Designing a minibinder for an ACT domain-containing protein

A loop phenylalanine stands out at this site on an ACT domain-containing protein from Kiloniella, with nonpolar and acidic side chains on the strands nearby. The binder, a 76-residue miniprotein, lays two helices across this surface. All structures and binding outcomes here come from computational prediction, not from measurement.

Target sequence: MANTIILTVIGSDRPGLVDDLSTMVNKHGGNWLESRMTRLSSNFAGIVRVSVPETNHEALERDIQSLGCANCQLIIEQEAKAGADEALRELSLEIIGPDHPGIVQDISHALAEKKIGINEISTDCQDGAMSSERIFSAEINIAIPTSIPVDSIRDQLEELANQLFVDITMDDLQGTVTRI

Starting binder: SLEERVRRLEDEYFREFRRRMTELFNFLLGRLIRKNGGRPSRDALDAFSERWGRNYGRWYDAFQEQLREAIRRELQ

A model of the two together, with the target as the first chain:
């Protein structure tokens, strides 16, 4: 019988870390399923969904804990049981505009007030062409119930765009691009 | 005087708005040029101009409401 576990990785980036992890998973008859992993500056972090035979779970756990432990942390958890699922639609947002302190909070608060889940978020700040002002950009994958019309979300995002002086582009799973 | 305080508030708000819009315009235009190998097509330039104009109109309206609110607070 195979169990699904969540492997969390946090630490200093080094060549071969993912290779070592994947090799270790394969050694114990495991299968690397889904993962979200990234390097930011000199740090590496992410999560991996792995299936592994129940009989091999403890041996895998032991080997992973010995892997590069001085410079990184590996956390193993059982995959959380899914609750009763409402059908969800994924949308991709691109947000670009002038930076200001708290801009990520402003964006995340607006989404949270509407009970919109965030599956992924990446942000960046780049120097503006002419001044010390910075331009903020974000890519956000959100999840909304399919019972909520996309036009309703678009109207709400337009209000956010006006208040923060940002240009929002929304793209849904069906390949439709909607500019806000 | 109250009139002087309101005028200074207006001047500060408009100066900041112009600065932000100029910076954003130059950033977005630069991105368009780079994506098009230094020479955007006429269609790309027209689409950019239309989107900028629409966004600027909405942002200006929101900015004016923010300014009116700030003046109300100053008059309290």
């Amino acid at each position: 019988m195979a169990n699904t576990i969540i492997l969390t990785v946090i630490g200093s980036d080094r060549p071969g870390l993912v290779d070592d992890l994947s090799t270790m998973v394969n050694k114990h008859g495991g299968n690397w399923l889904e993962s979200r992993m990234t390097r930011l500056s000199s740090n590496f972090a992410g999560i991996v969904r792995v299936s592994v035979p129940e009989t091999n779970h403890e041996a895998l756990e032991r080997d992973i804990q010995s892997l590069g432990c001085a410079n990184c942390q590996l956390i193993i958890e059982q995959e959380a049981k899914a609750g009763a699922d409402e059908a969800l639609r994924e949308l991709s947002l691109e947000i670009i505009g002038p930076d200001h302190p708290g801009i990520v909070q402003d964006i995340s608060h607006a989404l949270a007030e509407k009970k919109i889940g965030i599956n992924e978020i990446s942000t960046d700040c780049q120097d503006g062409a002419m001044s010390s002002e910075r331009i903020f950009s974000a890519e956000i994958n959100i999840a909304i119930p399919t019972s909520i019309p996309v036009d309703s979300i678009r109207d709400q995002l337009e209000e956010l765009a006006n208040q923060l002086f940002v240009d929002i582009t929304m793209d849904d799973l069906q390949g439709t691009v909607t500019r806000i | 005087s109250l009139e002087e305080r309101v005028r200074r508030l207006e001047d500060e708000y408009f100066r900041e708005f112009r600065r932000r819009m100029t910076e954003l315009f130059n950033f977005l235009l630069g991105r368009l040029i780079r994506k098009n190998g230094g020479r955007p097509s006429r269609d790309a330039l027209d689409a950019f101009s239309e989107r900028w104009g629409r966004n600027y109109g909405r942002w200006y309206d929101a900015f004016q409401e923010q300014l009116r609110e700030a003046i109300r607070r100053e008059l309290q």

At the start, binder residues F17, M21, W59, F63 and Q66 surround that phenylalanine, target F165. Each variant makes one change to the parent, meaning the best binder so far, and the change is carried forward only if the variant ranks better.

Binder L28, on the first helix, only grazes target I96. What follows from L to K at position 28?

Prediction: The variant ranks about level with the parent, so leucine stays. The lysine reaches target D167 and forms a salt bridge, whose benefit may be offset by the cost of drawing both charges out of water.

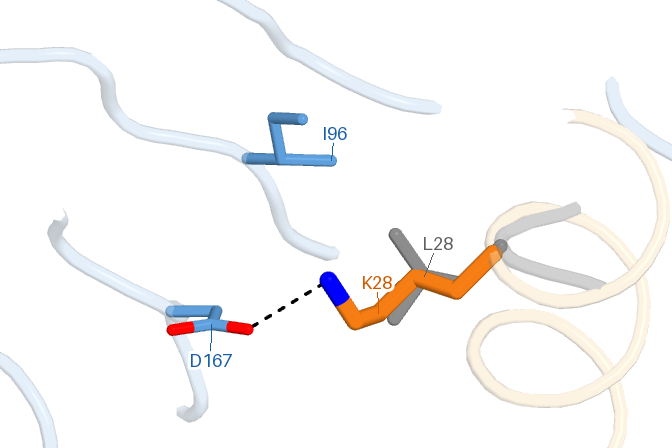
L to K at position 28, with the old side chain gray, the new one orange, and target I96 and D167 blue. In every panel, a dashed line is a polar contact in that particular model; a bond that most other predictions lack is treated as absent in the text.

On the same helix, R31 forms a salt bridge with target E94 and rests against I96. How does R to L at position 31 fare?

Prediction: Predicted affinity decreases sharply, and no reliable bound arrangement emerges. Leucine is shorter and uncharged, so losing the pairing with E94 is a likely cause.

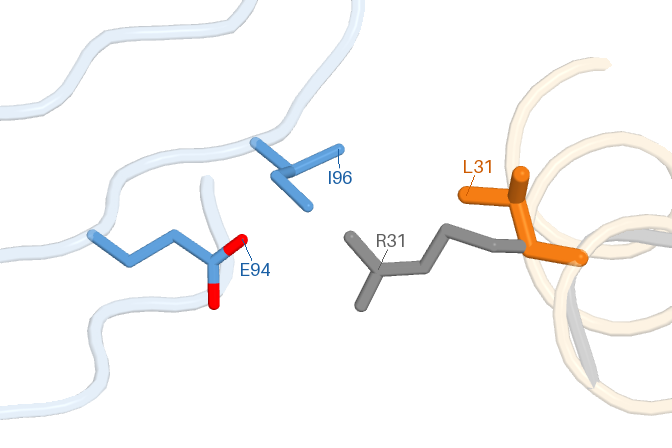
R to L at position 31, overlaid on the parent's pose, with target E94 and I96.

W59, on the binder's second helix, lies against target F165, V166 and D167 and hydrogen-bonds to the backbone of A161. What does W to I at position 59 do?

Prediction: The change is computed to be highly unfavorable, leaving the binder's placement uncertain. Isoleucine is hydrophobic too, but it lacks the broad ring and the ring NH that probably secure tryptophan here.

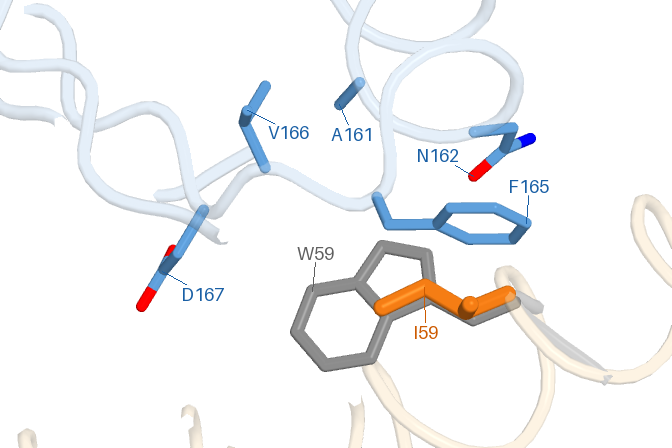
W to I at position 59, overlaid on the parent's pose, with target A161, N162 and F165 to D167.

E23, on the first helix, hydrogen-bonds to target S131 and touches E133. What is the effect of E to D at position 23?

Prediction: Predicted affinity is essentially unchanged, and the parent stays. Aspartate loses the S131 bond and sits near the like charge of E133. Elsewhere, binder R51 trades its hydrogen bond to target I168 for one to T169, and binder N55 gains one to target D167, so gains and losses may cancel.

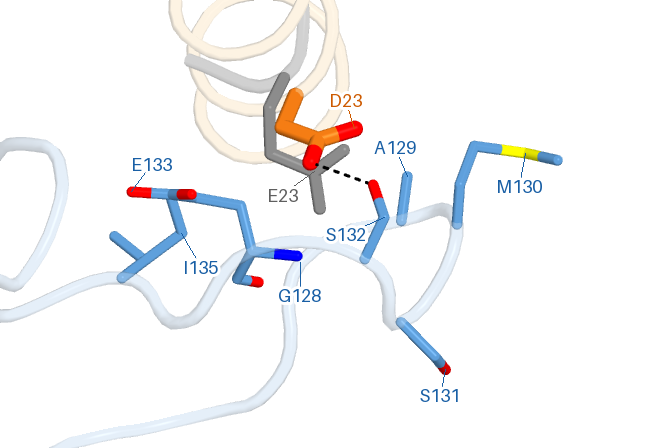
E to D at position 23, with target G128 to E133 and I135.

Binder R31 still pairs with target E94 beside I96. What happens with R to I at position 31?

Prediction: This variant ranks far worse and cannot be placed on the target with confidence. As with leucine, a nonpolar side chain appears unable to stand in for the salt bridge.

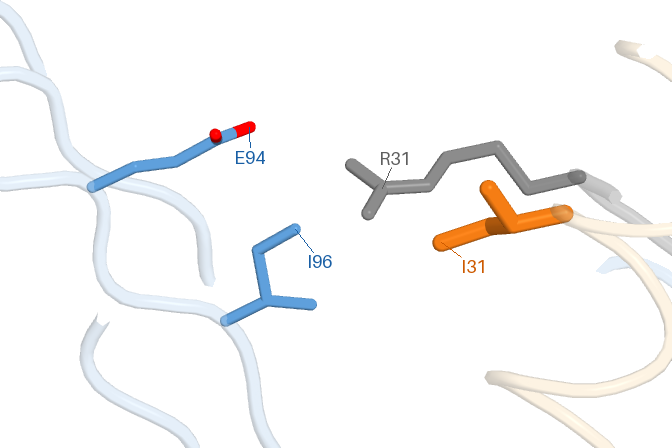
R to I at position 31, with target E94 and I96.

F27, on the first helix, sits against target strand residues I96, Q126 and I135. How does F to Y at position 27 compare?

Prediction: It is predicted to bind better and becomes the parent. Tyrosine keeps I96 and I135 but leaves Q126, while binder L24 gains contact with I96. The ring may settle in a way that improves neighboring packing, though no hydrogen bond to the target explains a benefit from the hydroxyl.

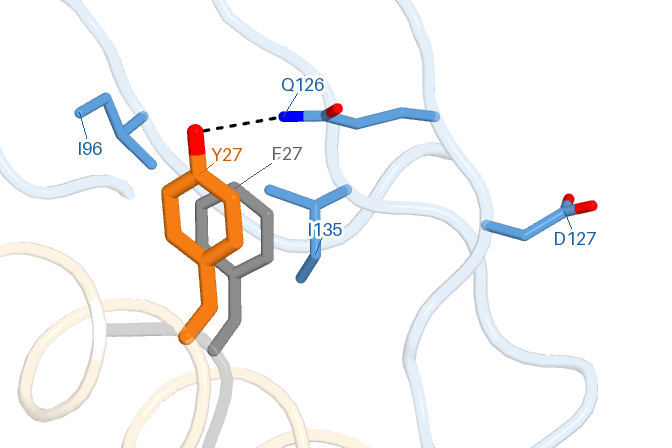
F to Y at position 27, with target I96, Q126, D127 and I135.

In this parent, W59 bonds to the backbone of target A161 and touches N162, F165 and V166. What comes of W to R at position 59?

Prediction: The change is predicted to weaken binding greatly, and the complex has no dependable geometry. Arginine can donate hydrogen bonds, but its flexible, charged side chain is probably a poor substitute for a rigid ring beside F165.

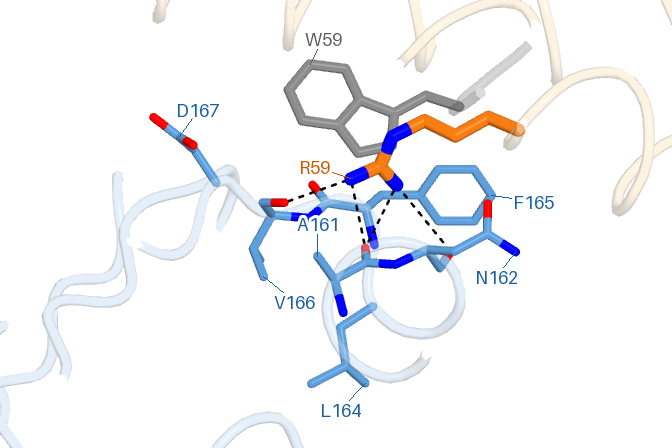
W to R at position 59, with target A161, N162 and L164 to D167.

R51, on the second helix, forms a salt bridge with target D167 and bonds to the backbone of I168, while lying against the like-charged R179. How does R to Y at position 51 rank?

Prediction: It ranks far worse, with no well-defined binding mode. Any relief from repulsion by R179 seems to be outweighed by giving up arginine's polar interactions.

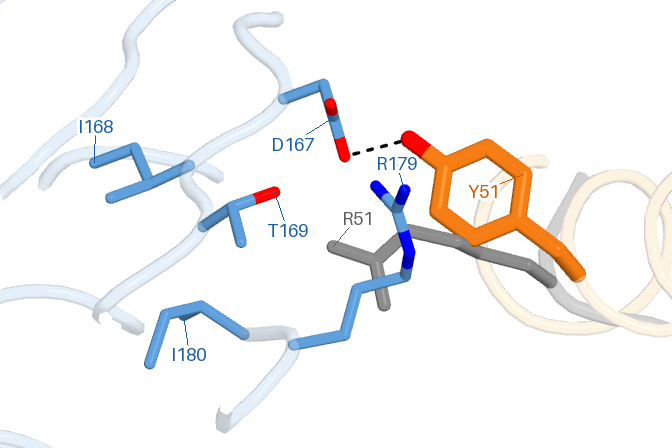
R to Y at position 51, with target D167, I168, T169, R179 and I180.

K35, on the first helix, makes no consistent contact with the target. What does reversing its charge, K to E at position 35, do?

Prediction: Predicted affinity increases, and E35 joins Y27 in the parent. The glutamate has no steady target partner either. Binder E23 and Q66 gain hydrogen bonds to the target's M130 backbone and Q163, respectively, while binder R31 and R58 lose packing against I96 and N162. These scattered shifts do not clearly explain the gain.

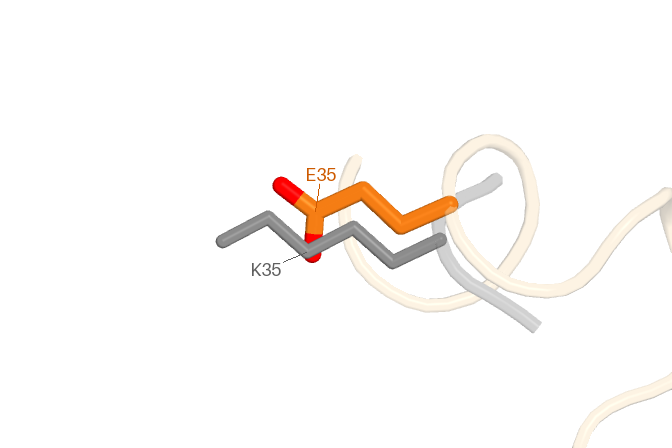
K to E at position 35, with no target residue near enough to be drawn.

Binder L28 now rests against target I96. What is expected of L to W at position 28?

Prediction: The variant is predicted to bind far worse, and its position on the target is unresolved. Since both leucine and the flexible lysine are accommodated here, tryptophan is probably too bulky.

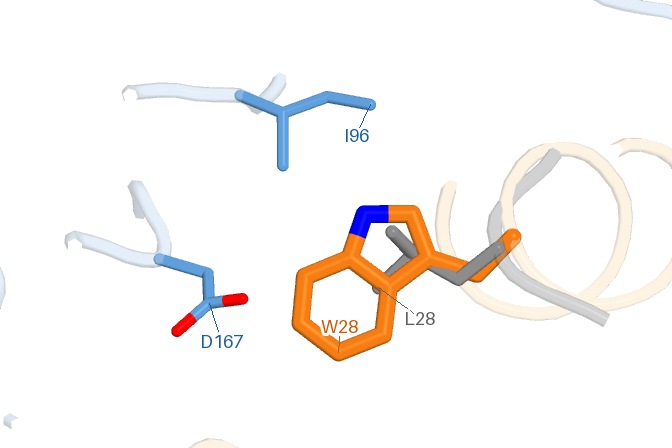
L to W at position 28, with target I96 and D167.

Binder Y27 covers target I96 and I135. What results from Y to E at position 27?

Prediction: Predicted affinity decreases steeply. Glutamate touches I135 but not I96, and although some contacts form elsewhere, others disappear, including that of binder F17 with target F165. The isoleucines likely suit an aromatic ring much better than a charged group that needs water around it.

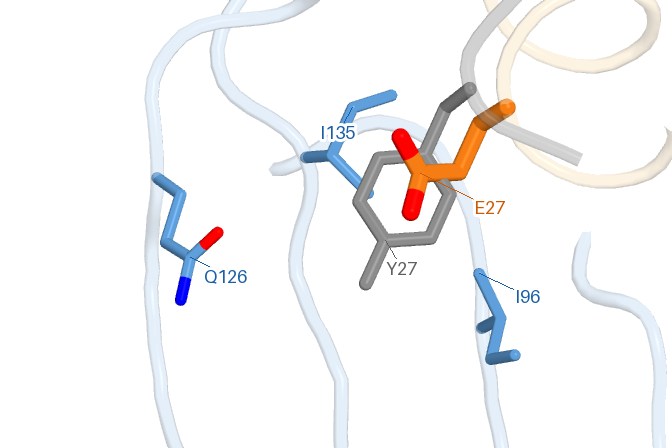
Y to E at position 27, with target I96, Q126 and I135.

Binder E23 now lies along target G128, M130, S131 and E133, hydrogen-bonding to the S131 side chain and the backbone from A129 to S131. How does E to A at position 23 fare?

Prediction: The change is computed to be favorable and is carried forward. Alanine keeps only the E133 contact, and binder R58 loses a hydrogen bond to target N162. Removing a negative charge beside E133 may be worth more than the lost bonds, which would also explain why aspartate brings no gain.

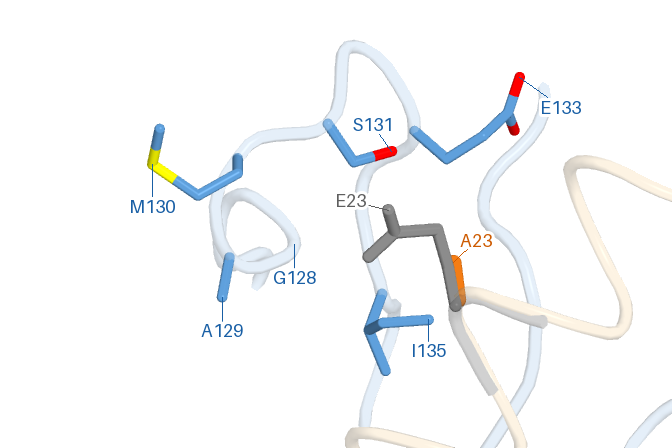
E to A at position 23, with target G128 to S131, E133 and I135.

Binder W59 retains its bond to target A161 and its contact with F165, V166 and D167. What follows from W to D at position 59?

Prediction: The variant ranks far worse and yields no trustworthy complex. Aspartate cannot donate the backbone hydrogen bond, offers little nonpolar surface and may be repelled by D167.

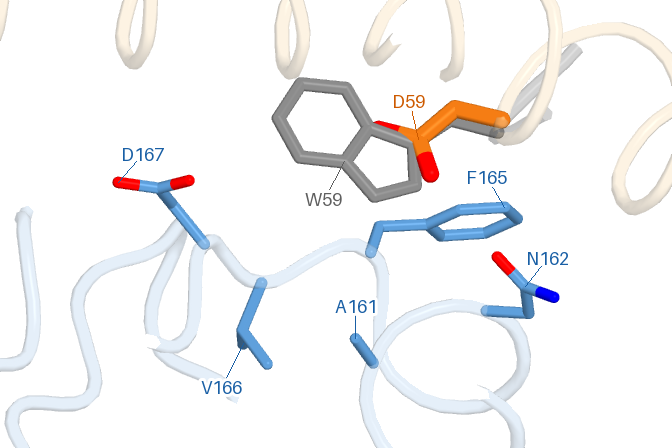
W to D at position 59, with target A161, N162 and F165 to D167.

F17, on the first helix, meets target F165. What is the effect of F to D at position 17?

Prediction: This change is predicted to weaken binding substantially. Aspartate makes no lasting target contact, and binder Q66 loses its bond to the backbone of target Q163. Binder R20 now touches F165 but apparently cannot replace the aromatic cover.

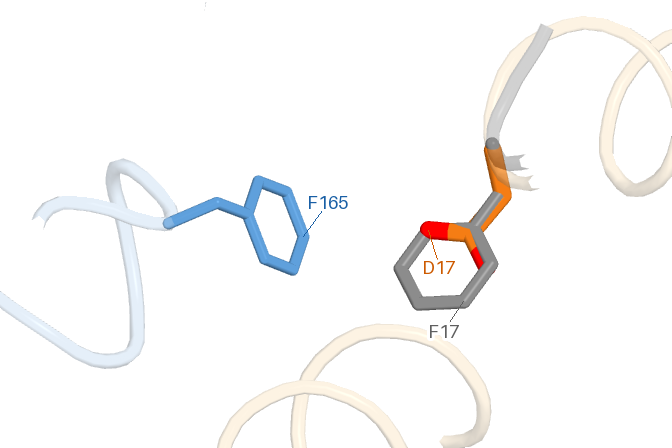
F to D at position 17, with target F165.

The parent now carries E35 and A23, with W59 still bonded to target A161 and set against F165 to D167. How does W to R at position 59 rank in this background?

Prediction: Again it ranks far worse. This time arginine is modelled against F165, hydrogen-bonding to target N162 and the backbones of A161 and V166, but binder M21, L24 and L28 lose contact with target F165, I135 and I96, respectively. Extra hydrogen bonds seem not to repay the disrupted nonpolar packing.

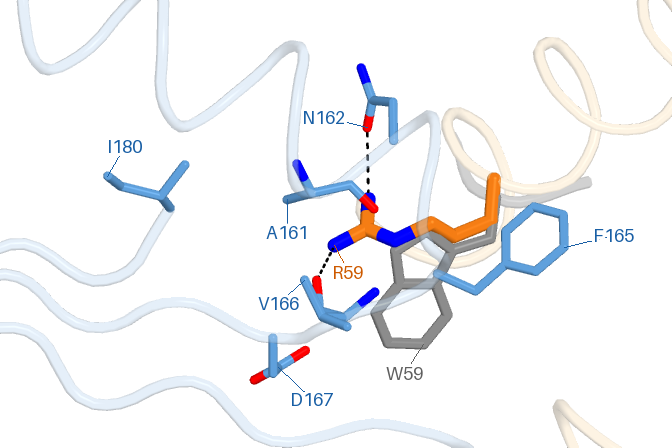
W to R at position 59, with target A161, N162, F165 to D167 and I180.

R20, on the first helix, leans on target P98. What happens with R to W at position 20?

Prediction: A large decrease in predicted affinity follows, with no convincing placement of the binder. Aromatic rings often stack well on proline, but there may be too little room here; the contacts leave the cause open.

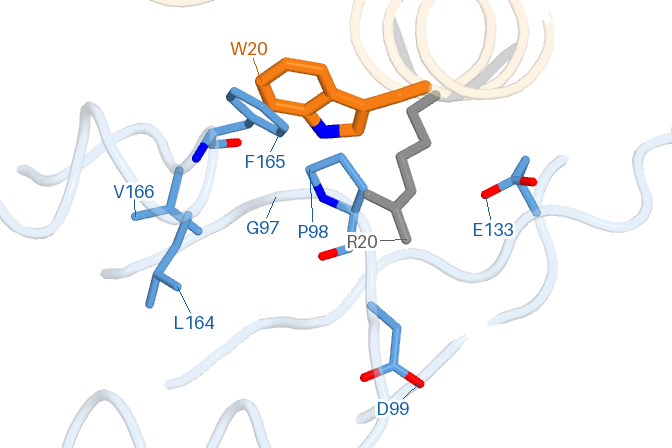
R to W at position 20, overlaid on the parent's pose, with target G97 to D99, E133 and L164 to V166.

Binder W59 spans target F165 to D167 and bonds to A161. What does W to T at position 59 do?

Prediction: It is computed to be strongly unfavorable. Threonine reaches only F165 and makes no bond to A161. Nearby packing rearranges, with binder M21 leaving F165 and binder L24 shifting from target G97 and I135 to V166. The small side chain probably leaves a gap that its neighbors fill poorly.

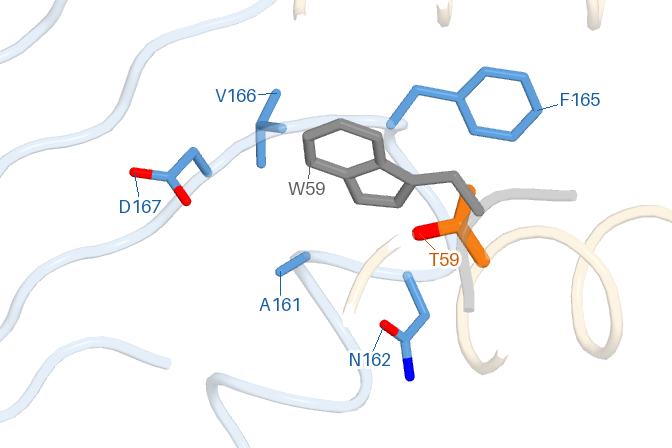
W to T at position 59, with target A161, N162 and F165 to D167.

The best design overall combines F to Y at position 27, K to E at position 35 and E to A at position 23. It ranks far better than the start, and its interface is predicted with confidence.

Final binder: SLEERVRRLEDEYFREFRRRMTALFNYLLGRLIRENGGRPSRDALDAFSERWGRNYGRWYDAFQEQLREAIRRELQ

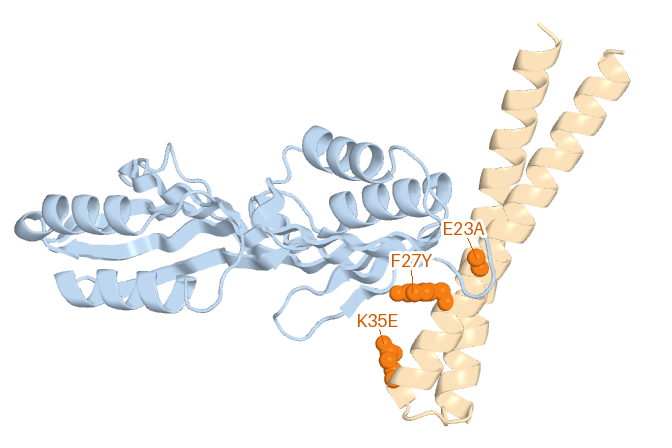
The final complex, with the target pale blue, the binder pale orange and the side chains that differ from the start as orange spheres.

The predictions favor a binder that encloses target F165 in large nonpolar side chains. Binder W59 supplies both a broad ring and a hydrogen bond to the target's A161 backbone, and isoleucine, arginine, aspartate and threonine all fall far short of it. Position 17 strongly prefers phenylalanine to aspartate, while binder M21 and F63 complete the enclosure but are untested. Over target I96 and I135, the preference is for an aromatic residue at position 27, tyrosine ahead of phenylalanine, flanked by binder L24 and L28.

Around this core, the predictions favor arginine at binder positions 31 and 51, paired with target E94 and D167. They also favor small, neutral alanine at position 23 beside target E133 and, for unclear reasons, glutamate over lysine at position 35. The changes to avoid are acids in place of the interface aromatics, tryptophan at positions 20 or 28, and uncharged replacements for R31 or R51.